# Substitutions in a minibinder against bacterial inosine/xanthosine triphosphatase

The target is a bacterial inosine/xanthosine triphosphatase.

Target sequence: MHTPSPSIRLALGSKQPAKRAAVQEIAPLFWSRWELHCLSVPSGVRAQPLSDEETVAGALARARVVRDSADADYGIGLESGVAAGPLGRLYAVSWAVVVDRDGCVGIGGAERFALPPAVAERVLHGEELASALRALGMTSMPSEGGTVALLTGGRRQRRELFAIALLHALCDLERQRGRPLQFARSSVAPGGT

Starting binder: SSITIEIRRPRTVKGKELVLTIRSDKKGKISIEVIIKDKNGNVSEVEYSPDNLDEAIETYLSQ

Modelled complex:
């Protein structure tokens, strides 16, 4: 007779539907029994981060705070932003950060989407990405799909980006532990949080 | 609509408001949620995997 797997406590530093749905999609790939605690946690960075570093810093801050607040096994932060990249273009980006009880940090990114230069100029001067896209005639119906739906004509959704980023962050963390996440103990260095 | 079936069970005890919600969407995906609003207005929202319904019910009834 097999003992049931423990219920894994997951905590997400946001109540946004697309972020919750991403966790709901990905968690079953790692655990059969889980519970998800969603709390609003400030990112500590601007509402639209302007670099990968700022975007990751926001996700990390949320992951750490929410893990401690919910006394979770894993704290999760999901953030969108923009970042400079190849050919001098600005890209829409999404990042996930996961922190475990030992303080180990897993990180993962999603696809990058190049912005039209005119959009990028508006964004760098403080305009919101959705507003800049609409002002330049990119008019896909992106209500729950976010600005990535605008950029892709509805072919990619905000939830999908957070899901793939989270998958990569959990896989990164799993590689660092040297064991599947479903097992309780890590043989890795003592945790920080 | 993406939701086919929804069961909501509200409960009030000692100034706390709780709602157990179980939903099924058109693809057959089950979601389980317990929302607790304490007497100070703080809101706790917990989703449970389908295999974890017993924990959801225990949390909902244990107040």
């Amino acid at each position: 007779m097999h003992t049931p797997s423990p219920s894994i406590r997951l905590a997400l530093g946001s109540k946004q539907p697309a972020k919750r749905a991403a966790v709901q999609e990905i968690a079953p790939l790692f655990w059969s029994r889980w519970e998800l605690h969603c709390l609003s946690v400030p990112s500590g960075v601007r509402a639209q981060p302007l670099s990968d570093e700022e975007t990751v810093a926001g996700a990390l801050a949320r992951a750490r705070v929410v893990r401690d607040s919910a006394d979770a096994d894993y704290g999760i932060g999901l953030e969108s932003g923009v970042a400079a990249g190849p050919l001098g273009r600005l890209y829409a980006v999404s990042w996930a950060v996961v922190v475990d009880r030992d303080g180990c940090v897993g990180i993962g990114g999603a696809e990058r989407f190049a912005l039209p230069p005119a959009v990028a100029e508006r964004v760098l001067h403080g305009e919101e990405l959705a507003s800049a896209l609409r002002a330049l005639g990119m008019t896909s119906m992106p209500s729950e799909g976010g600005t990535v739906a605008l950029l892709t004509g509805g072919r990619r959704q905000r939830r999908e980006l957070f899901a793939i980023a989270l998958l990569h962050a959990l896989c990164d963390l799993e590689r660092q532990r040297g064991r599947p996440l479903q097992f309780a103990r890590s043989s890795v260095a003592p945790g920080g949080t | 609509s993406s939701i086919t079936i929804e069961i909501r069970r509200p409960r009030t005890v000692k100034g706390k408001e709780l709602v157990l919600t179980i939903r099924s969407d058109k693809k057959g995906k089950i979601s389980i949620e317990v929302i607790i609003k304490d007497k100070n207005g703080n809101v706790s929202e917990v989703e449970y995997s389908p295999d974890n319904l017993d924990e959801a019910i225990e949390t909902y009834l244990s107040q």

All structures and outcomes here are computed predictions, and none has been tested by experiment.

## Glu47Met and Ser49Gln

Binder Glu47, on strand 4, forms a salt bridge with target Arg20, hydrogen bonds to Gln24 and pairs its backbone with Leu36. Binder Ser49, in the following loop, rests on target Trp34 and hydrogen bonds to the backbone of Ser32 and Trp34.

With Glu47Met and Ser49Gln, computed binding goes down, so the starting design remains the parent. The mutant has no reliable placement on the target. Both substitutions may give up polar contacts without supplying a replacement.

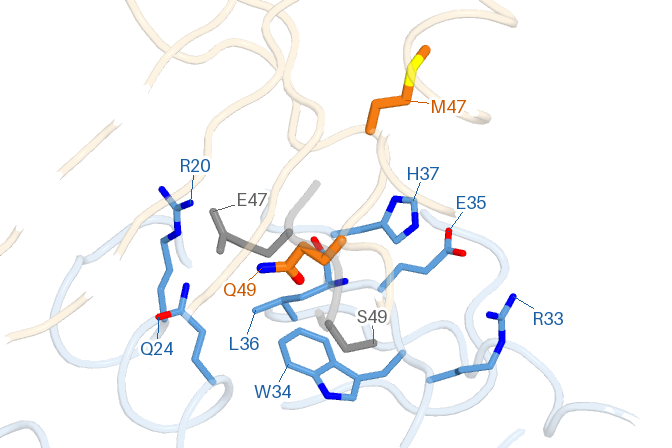
Glu47Met and Ser49Gln overlaid on the parent's pose near target Arg20, Gln24 and Trp34, with old side chains gray, new ones orange and target residues blue. In every panel, a dashed line is a polar contact in that particular model; the text goes by what most predictions agree on, which may be fewer bonds.

## Glu45Asn, Tyr48Glu and Asn52Arg

On binder strand 4, Glu45 forms salt bridges with target Lys15 and Arg20, and Tyr48 lies against target Glu35. The binder's loop residue Asn52 hydrogen bonds to target Ser7, Arg33 and the Trp34 backbone.

This triple mutant ranks lower, and its binding mode is uncertain. Charge is a plausible cause, since it loses an acid beside two basic target residues, puts an acid near Glu35 and brings an arginine toward Arg33.

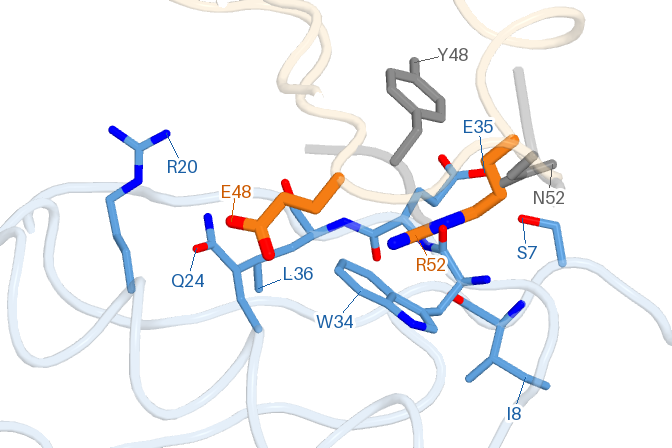
Asn52Arg and Tyr48Glu on the parent's pose, with target Ser7, Trp34 and Glu35.

## Val46Ser and Asn52Gln

Binder Val46, on strand 4, sits against target His37, while Asn52 links the binder's loop to target Ser7, Arg33 and Trp34.

The pair is predicted to impair binding, and no dependable complex emerges. Serine offers less nonpolar surface than valine and favors strands less, and glutamine's extra methylene could move the amide past its partners.

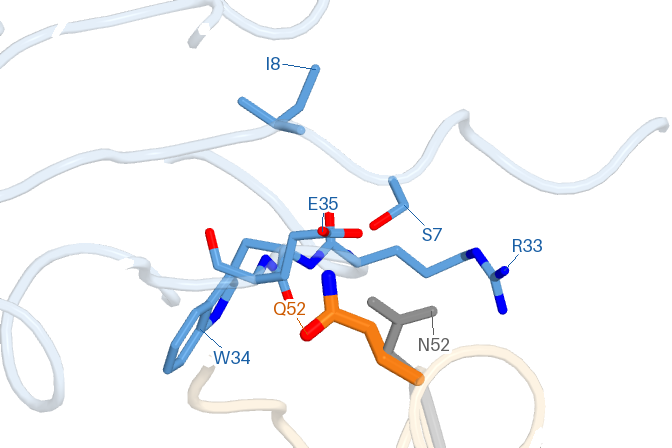
Asn52Gln superimposed on the parent's pose beside target Ser7, Arg33 and Trp34.

## Lys26Gly and Val46Phe

Lys26 lies in a binder loop with no consistent target contact, and Val46 touches target His37.

The mutant ranks worse and cannot be placed with confidence, so contacts don't explain the result. Glycine might loosen the binder's fold, and the effect of phenylalanine can't be separated from it.

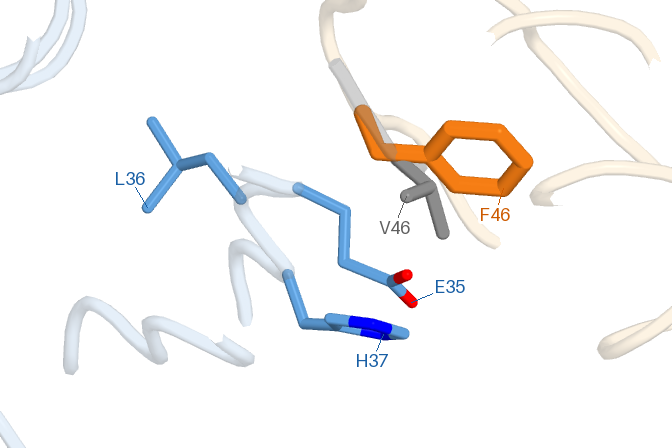
Val46Phe on the parent's pose, next to target Glu35, Leu36 and His37.

## Ser49Thr and Asp51Pro

Both positions are in the loop after binder strand 4. Ser49 bonds to the backbone of target Ser32 and Trp34, and Asp51 uses its own backbone to hydrogen bond to target Arg33.

The combination is computed to be unfavorable, leaving the docking unresolved. Threonine's methyl group could crowd this close approach, while proline restricts the backbone and may reshape the loop.

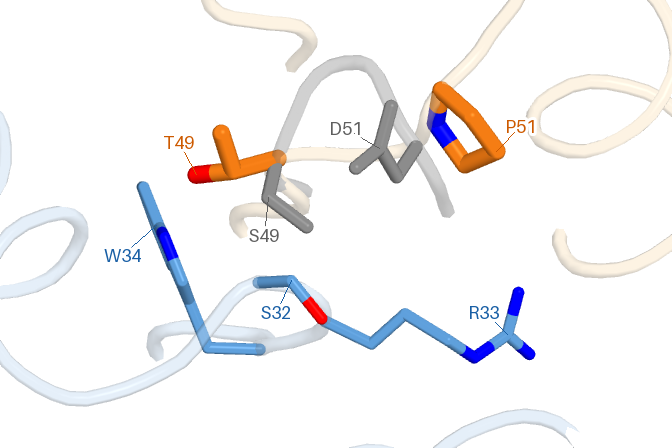
Ser49Thr and Asp51Pro overlaid on the parent's pose by target Ser32, Arg33 and Trp34.

## Val46Trp and Asn52Gln

Here the binder's Val46, which contacts target His37, becomes tryptophan. Asn52, the partner of target Ser7, Arg33 and Trp34, again becomes glutamine.

Computed binding drops, with no trustworthy pose to inspect. Asn52Gln has now lost alongside both a small and a large residue at 46. That makes it a suspect, although neither mutant isolates it.

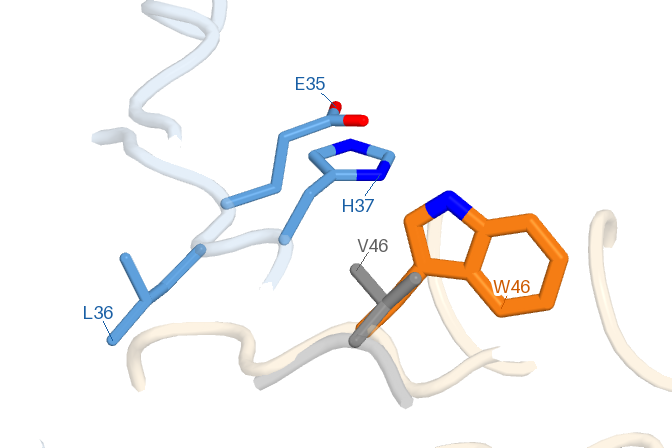
Val46Trp placed on the parent's pose near target His37.

## Lys29Gly, Glu33Ser and Tyr48Lys

On binder strand 3, Lys29 makes no regular target contact and Glu33 forms a salt bridge with target Arg20. Binder Tyr48 leans on target Glu35.

Together the substitutions rank below the parent, and the new contacts are unclear. Lys48 could in principle pair with target Glu35, but the lost ring, the lost salt bridge or a glycine within a strand may outweigh that.

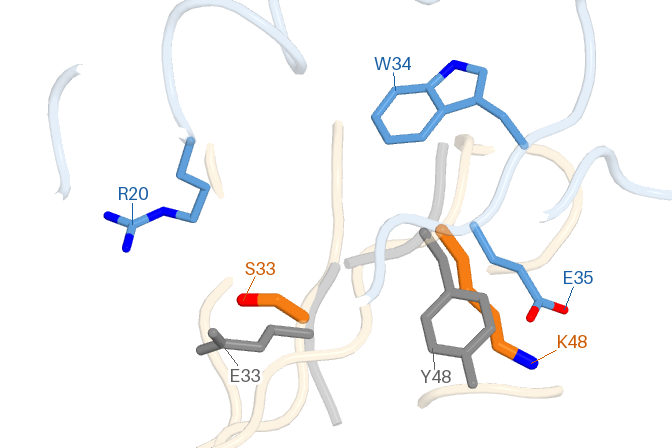
Tyr48Lys and Glu33Ser with target Arg20, Trp34 and Glu35.

## Glu33Arg and Glu47Gln

In the parent, binder Glu33 and Glu47 both form salt bridges with target Arg20.

Replacing them is predicted to impair binding. No clear binding mode appears, but electrostatics offers a likely reason: one partner of the target's arginine turns neutral, and the other takes a charge that would repel it.

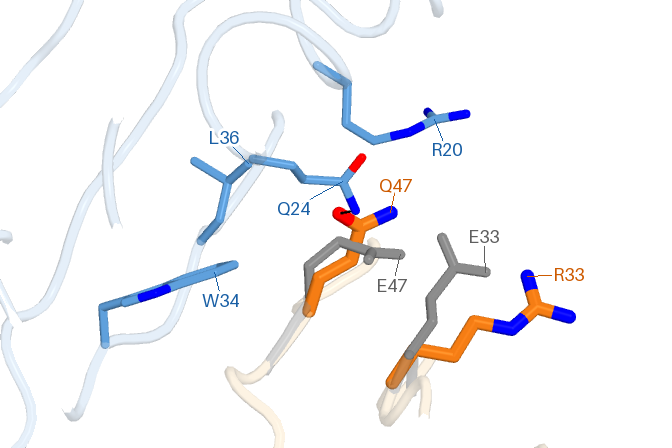
Glu47Gln and Glu33Arg with target Arg20, Gln24 and Leu36.

## Glu47Gln and Ser49Leu

Binder Glu47 reaches target Arg20 and Gln24, and Ser49 tucks against the target backbone at Ser32 and Trp34.

Computed binding falls, and the mutant's position on the target is poorly defined. Glutamine keeps glutamate's shape but gives up the charge without adding packing surface. Leucine has no hydroxyl and may be too bulky for the serine's site.

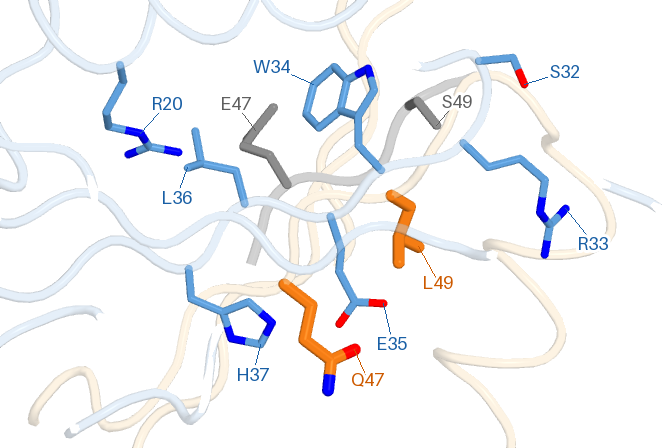
Glu47Gln and Ser49Leu on the parent's pose, near target Arg20, Ser32 and Trp34.

## Ser49Glu and Asn52Leu

These two binder loop residues both hydrogen bond to the backbone of target Trp34, with Ser49 also reaching target Ser32, and Asn52 target Ser7 and Arg33.

The mutant ranks about level with the parent and is not carried forward. It docks differently, with Glu49 making no lasting contact and Leu52 just grazing target Lys15. The tie therefore says little about whether the original arrangement tolerates these side chains.

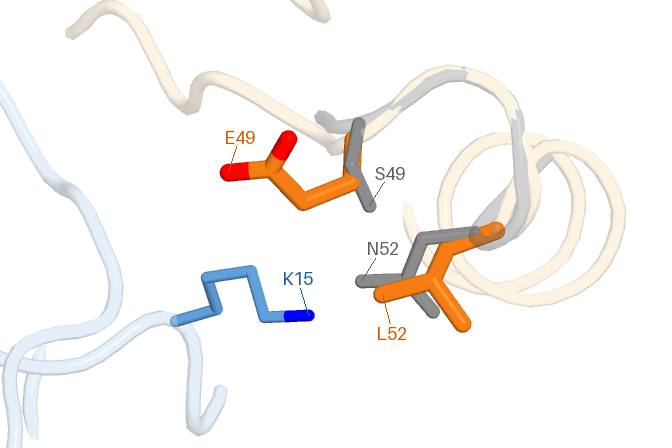
Asn52Leu and Ser49Glu with target Lys15, the parent superimposed on the mutant's pose.

## Lys29Asn and Glu47Leu

Binder Lys29 has no stable partner on the target, whereas the Glu47 side chain engages target Arg20 and Gln24.

This pair is computed to be unfavorable and yields no convincing complex. Leucine can make neither polar contact, and any packing it adds may be too little to compensate. Asparagine could also weaken binder strand 3.

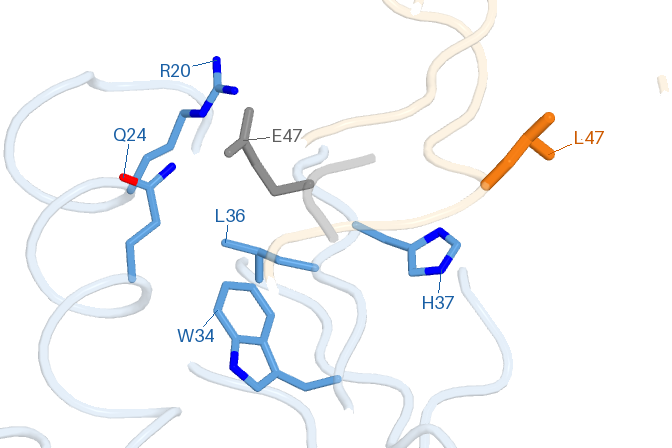
Glu47Leu overlaid on the parent's pose among target Arg20, Gln24 and Leu36.

## Glu47His, Tyr48Glu and Asp54Ser

Binder Glu47 pairs with target Arg20, and Tyr48 covers target Glu35. Asp54, on the binder's helix, forms a salt bridge with target Arg33.

The ranking is worse, and the interface can't be read reliably. Removing salt bridges at separate sites while placing an acid beside target Glu35 gives several possible causes.

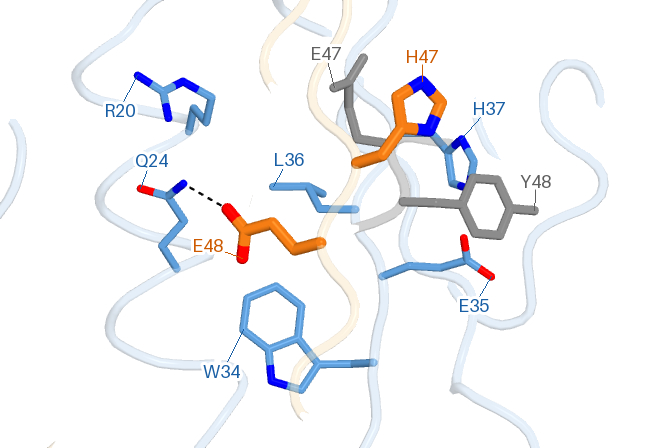
Glu47His and Tyr48Glu with target Arg20, Gln24 and Glu35.

## Glu47Lys and Asp51Tyr

This mutant reverses the charge of binder Glu47, which pairs with target Arg20. It also puts a ring at Asp51, whose backbone bonds to target Arg33.

Computed binding goes down, without a settled pose. Repulsion between the new lysine and target Arg20 is a reasonable guess, though losing an aspartate just before the binder's helix may matter too.

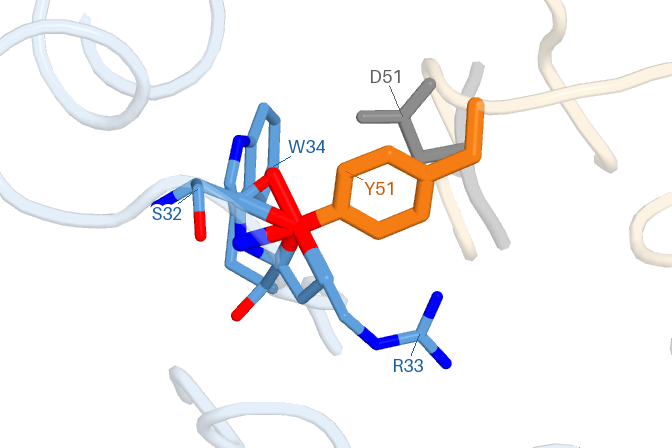
Asp51Tyr with target Ser32, Arg33 and Trp34.

## Glu45Asp and Val46Ile

Binder Glu45 lies against target Lys15, forms salt bridges with it and Arg20, and pairs its backbone with Cys38. Its neighbor Val46 touches target His37.

Predicted binding is essentially unchanged, and the parent stays. Ile46 still meets target His37, while Asp45 keeps only the salt bridge to Arg20. Either the other contacts of position 45 contribute little here, or isoleucine makes up for them.

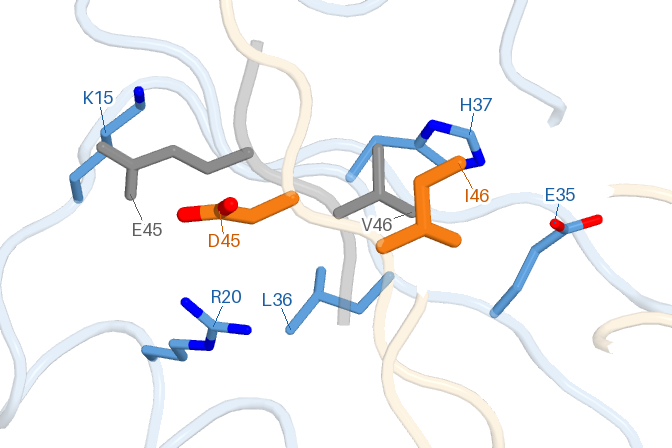
Glu45Asp and Val46Ile with target Lys15, Arg20 and His37.

## Ser44Gln and Glu55Arg

Ser44, on binder strand 4, has no persistent contact with the target. Glu55, on the binder's helix, sits close to another acid, target Glu35.

The substitutions are predicted to improve binding, and this mutant becomes the parent. Arg55 forms a salt bridge with target Glu35 and rests on Ser7, although it also comes near the positive Arg9. Gln44 only brushes target His37. Turning repulsion into attraction at 55 is the likelier explanation, but the two changes are not tested separately.

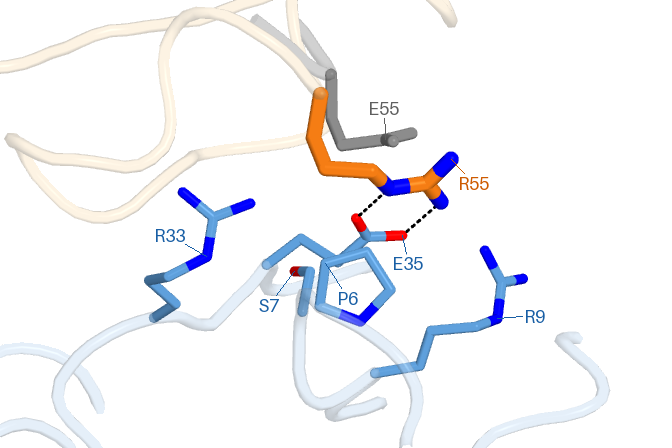
Glu55Arg with target Ser7, Arg9 and Glu35.

## Val46Lys and Tyr48Val

In the new parent, which carries Gln44 and Arg55, binder Val46 still lies against target His37 and Tyr48 against target Glu35.

Computed binding goes down sharply, and no credible pose remains. These side chains point from the same face of strand 4. Making one charged and shrinking the other probably strips much of the packing from that face.

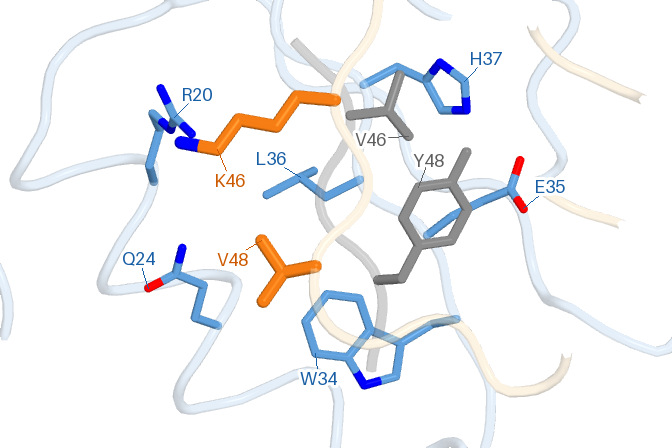
Val46Lys and Tyr48Val on the parent's pose, beside target Glu35 and His37.

## Leu18Val, Val46Phe and Glu47Tyr

Leu18, on binder strand 2, makes no consistent target contact. Val46 touches target His37, and Glu47 has its salt bridge to target Arg20, hydrogen bond to Gln24 and backbone pairing with Leu36.

This mutant ranks far higher than the parent, and all three substitutions are kept. Tyr47 retains the backbone pairing, hydrogen bonds to target Arg20 and lies against Arg20, Leu36 and Cys38. Phe46 rests on target His37, and Val18 still has no regular contact. Elsewhere, binder Glu45 loses its salt bridge to target Arg20 but gains packing against Lys15, and binder Asp51 settles against target Arg33.

Tyrosine plausibly suits this site because its ring covers nonpolar surface while it still offers the arginine a polar partner, a combination the other replacements at 47 may not achieve. Still, no mutant isolates it. Val46Phe also appears in the lower-ranked mutant with Lys26Gly, which shows how little a combined result says about a single substitution.

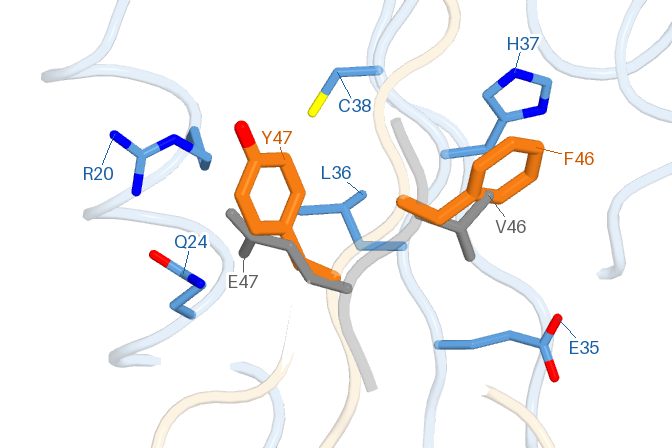
Glu47Tyr and Val46Phe with target Arg20, Leu36, His37 and Cys38.

## The final design and what the predictions favor

The best design carries Leu18Val, Ser44Gln, Val46Phe, Glu47Tyr and Glu55Arg, and its computed binding is far better than that of the starting binder.

Final binder: SSITIEIRRPRTVKGKEVVLTIRSDKKGKISIEVIIKDKNGNVQEFYYSPDNLDRAIETYLSQ

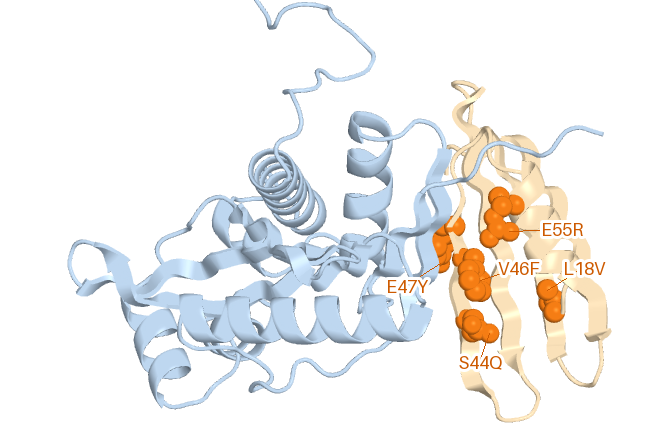
The whole final complex, with the target pale blue, the binder pale orange and side chains that differ from the start as orange spheres.

The predictions favor a binder that pairs a strand with the target's own, through backbone hydrogen bonds from binder positions 45, 47 and 49 to target Cys38, Leu36 and Trp34. On one face of that strand, the best design has tyrosine at 47 for the patch around target Arg20, and glutamate at 45 against target Lys15. On the other, it has a hydrophobic residue at 46 on target His37 and tyrosine at 48 over target Glu35, with Gln44 adding a hydrogen bond to that histidine.

Beyond the strand, this pose appears to prefer short polar side chains, with binder Ser49 and Asn52 bonding to the target backbone. The binder's helix does best with complementary charges: aspartate at 54 for target Arg33, and arginine at 55 for target Glu35.

The lower-ranked mutants all combine substitutions, so their lessons are tentative. They argue against positive charge facing target Arg20, acids facing target Glu35, losing the ring at binder position 48, and enlarging or stiffening the binder's loop residues from 49 to 52. Giving up the acid at binder position 47 is favored only in the design that replaces it with both packing and a hydrogen bond.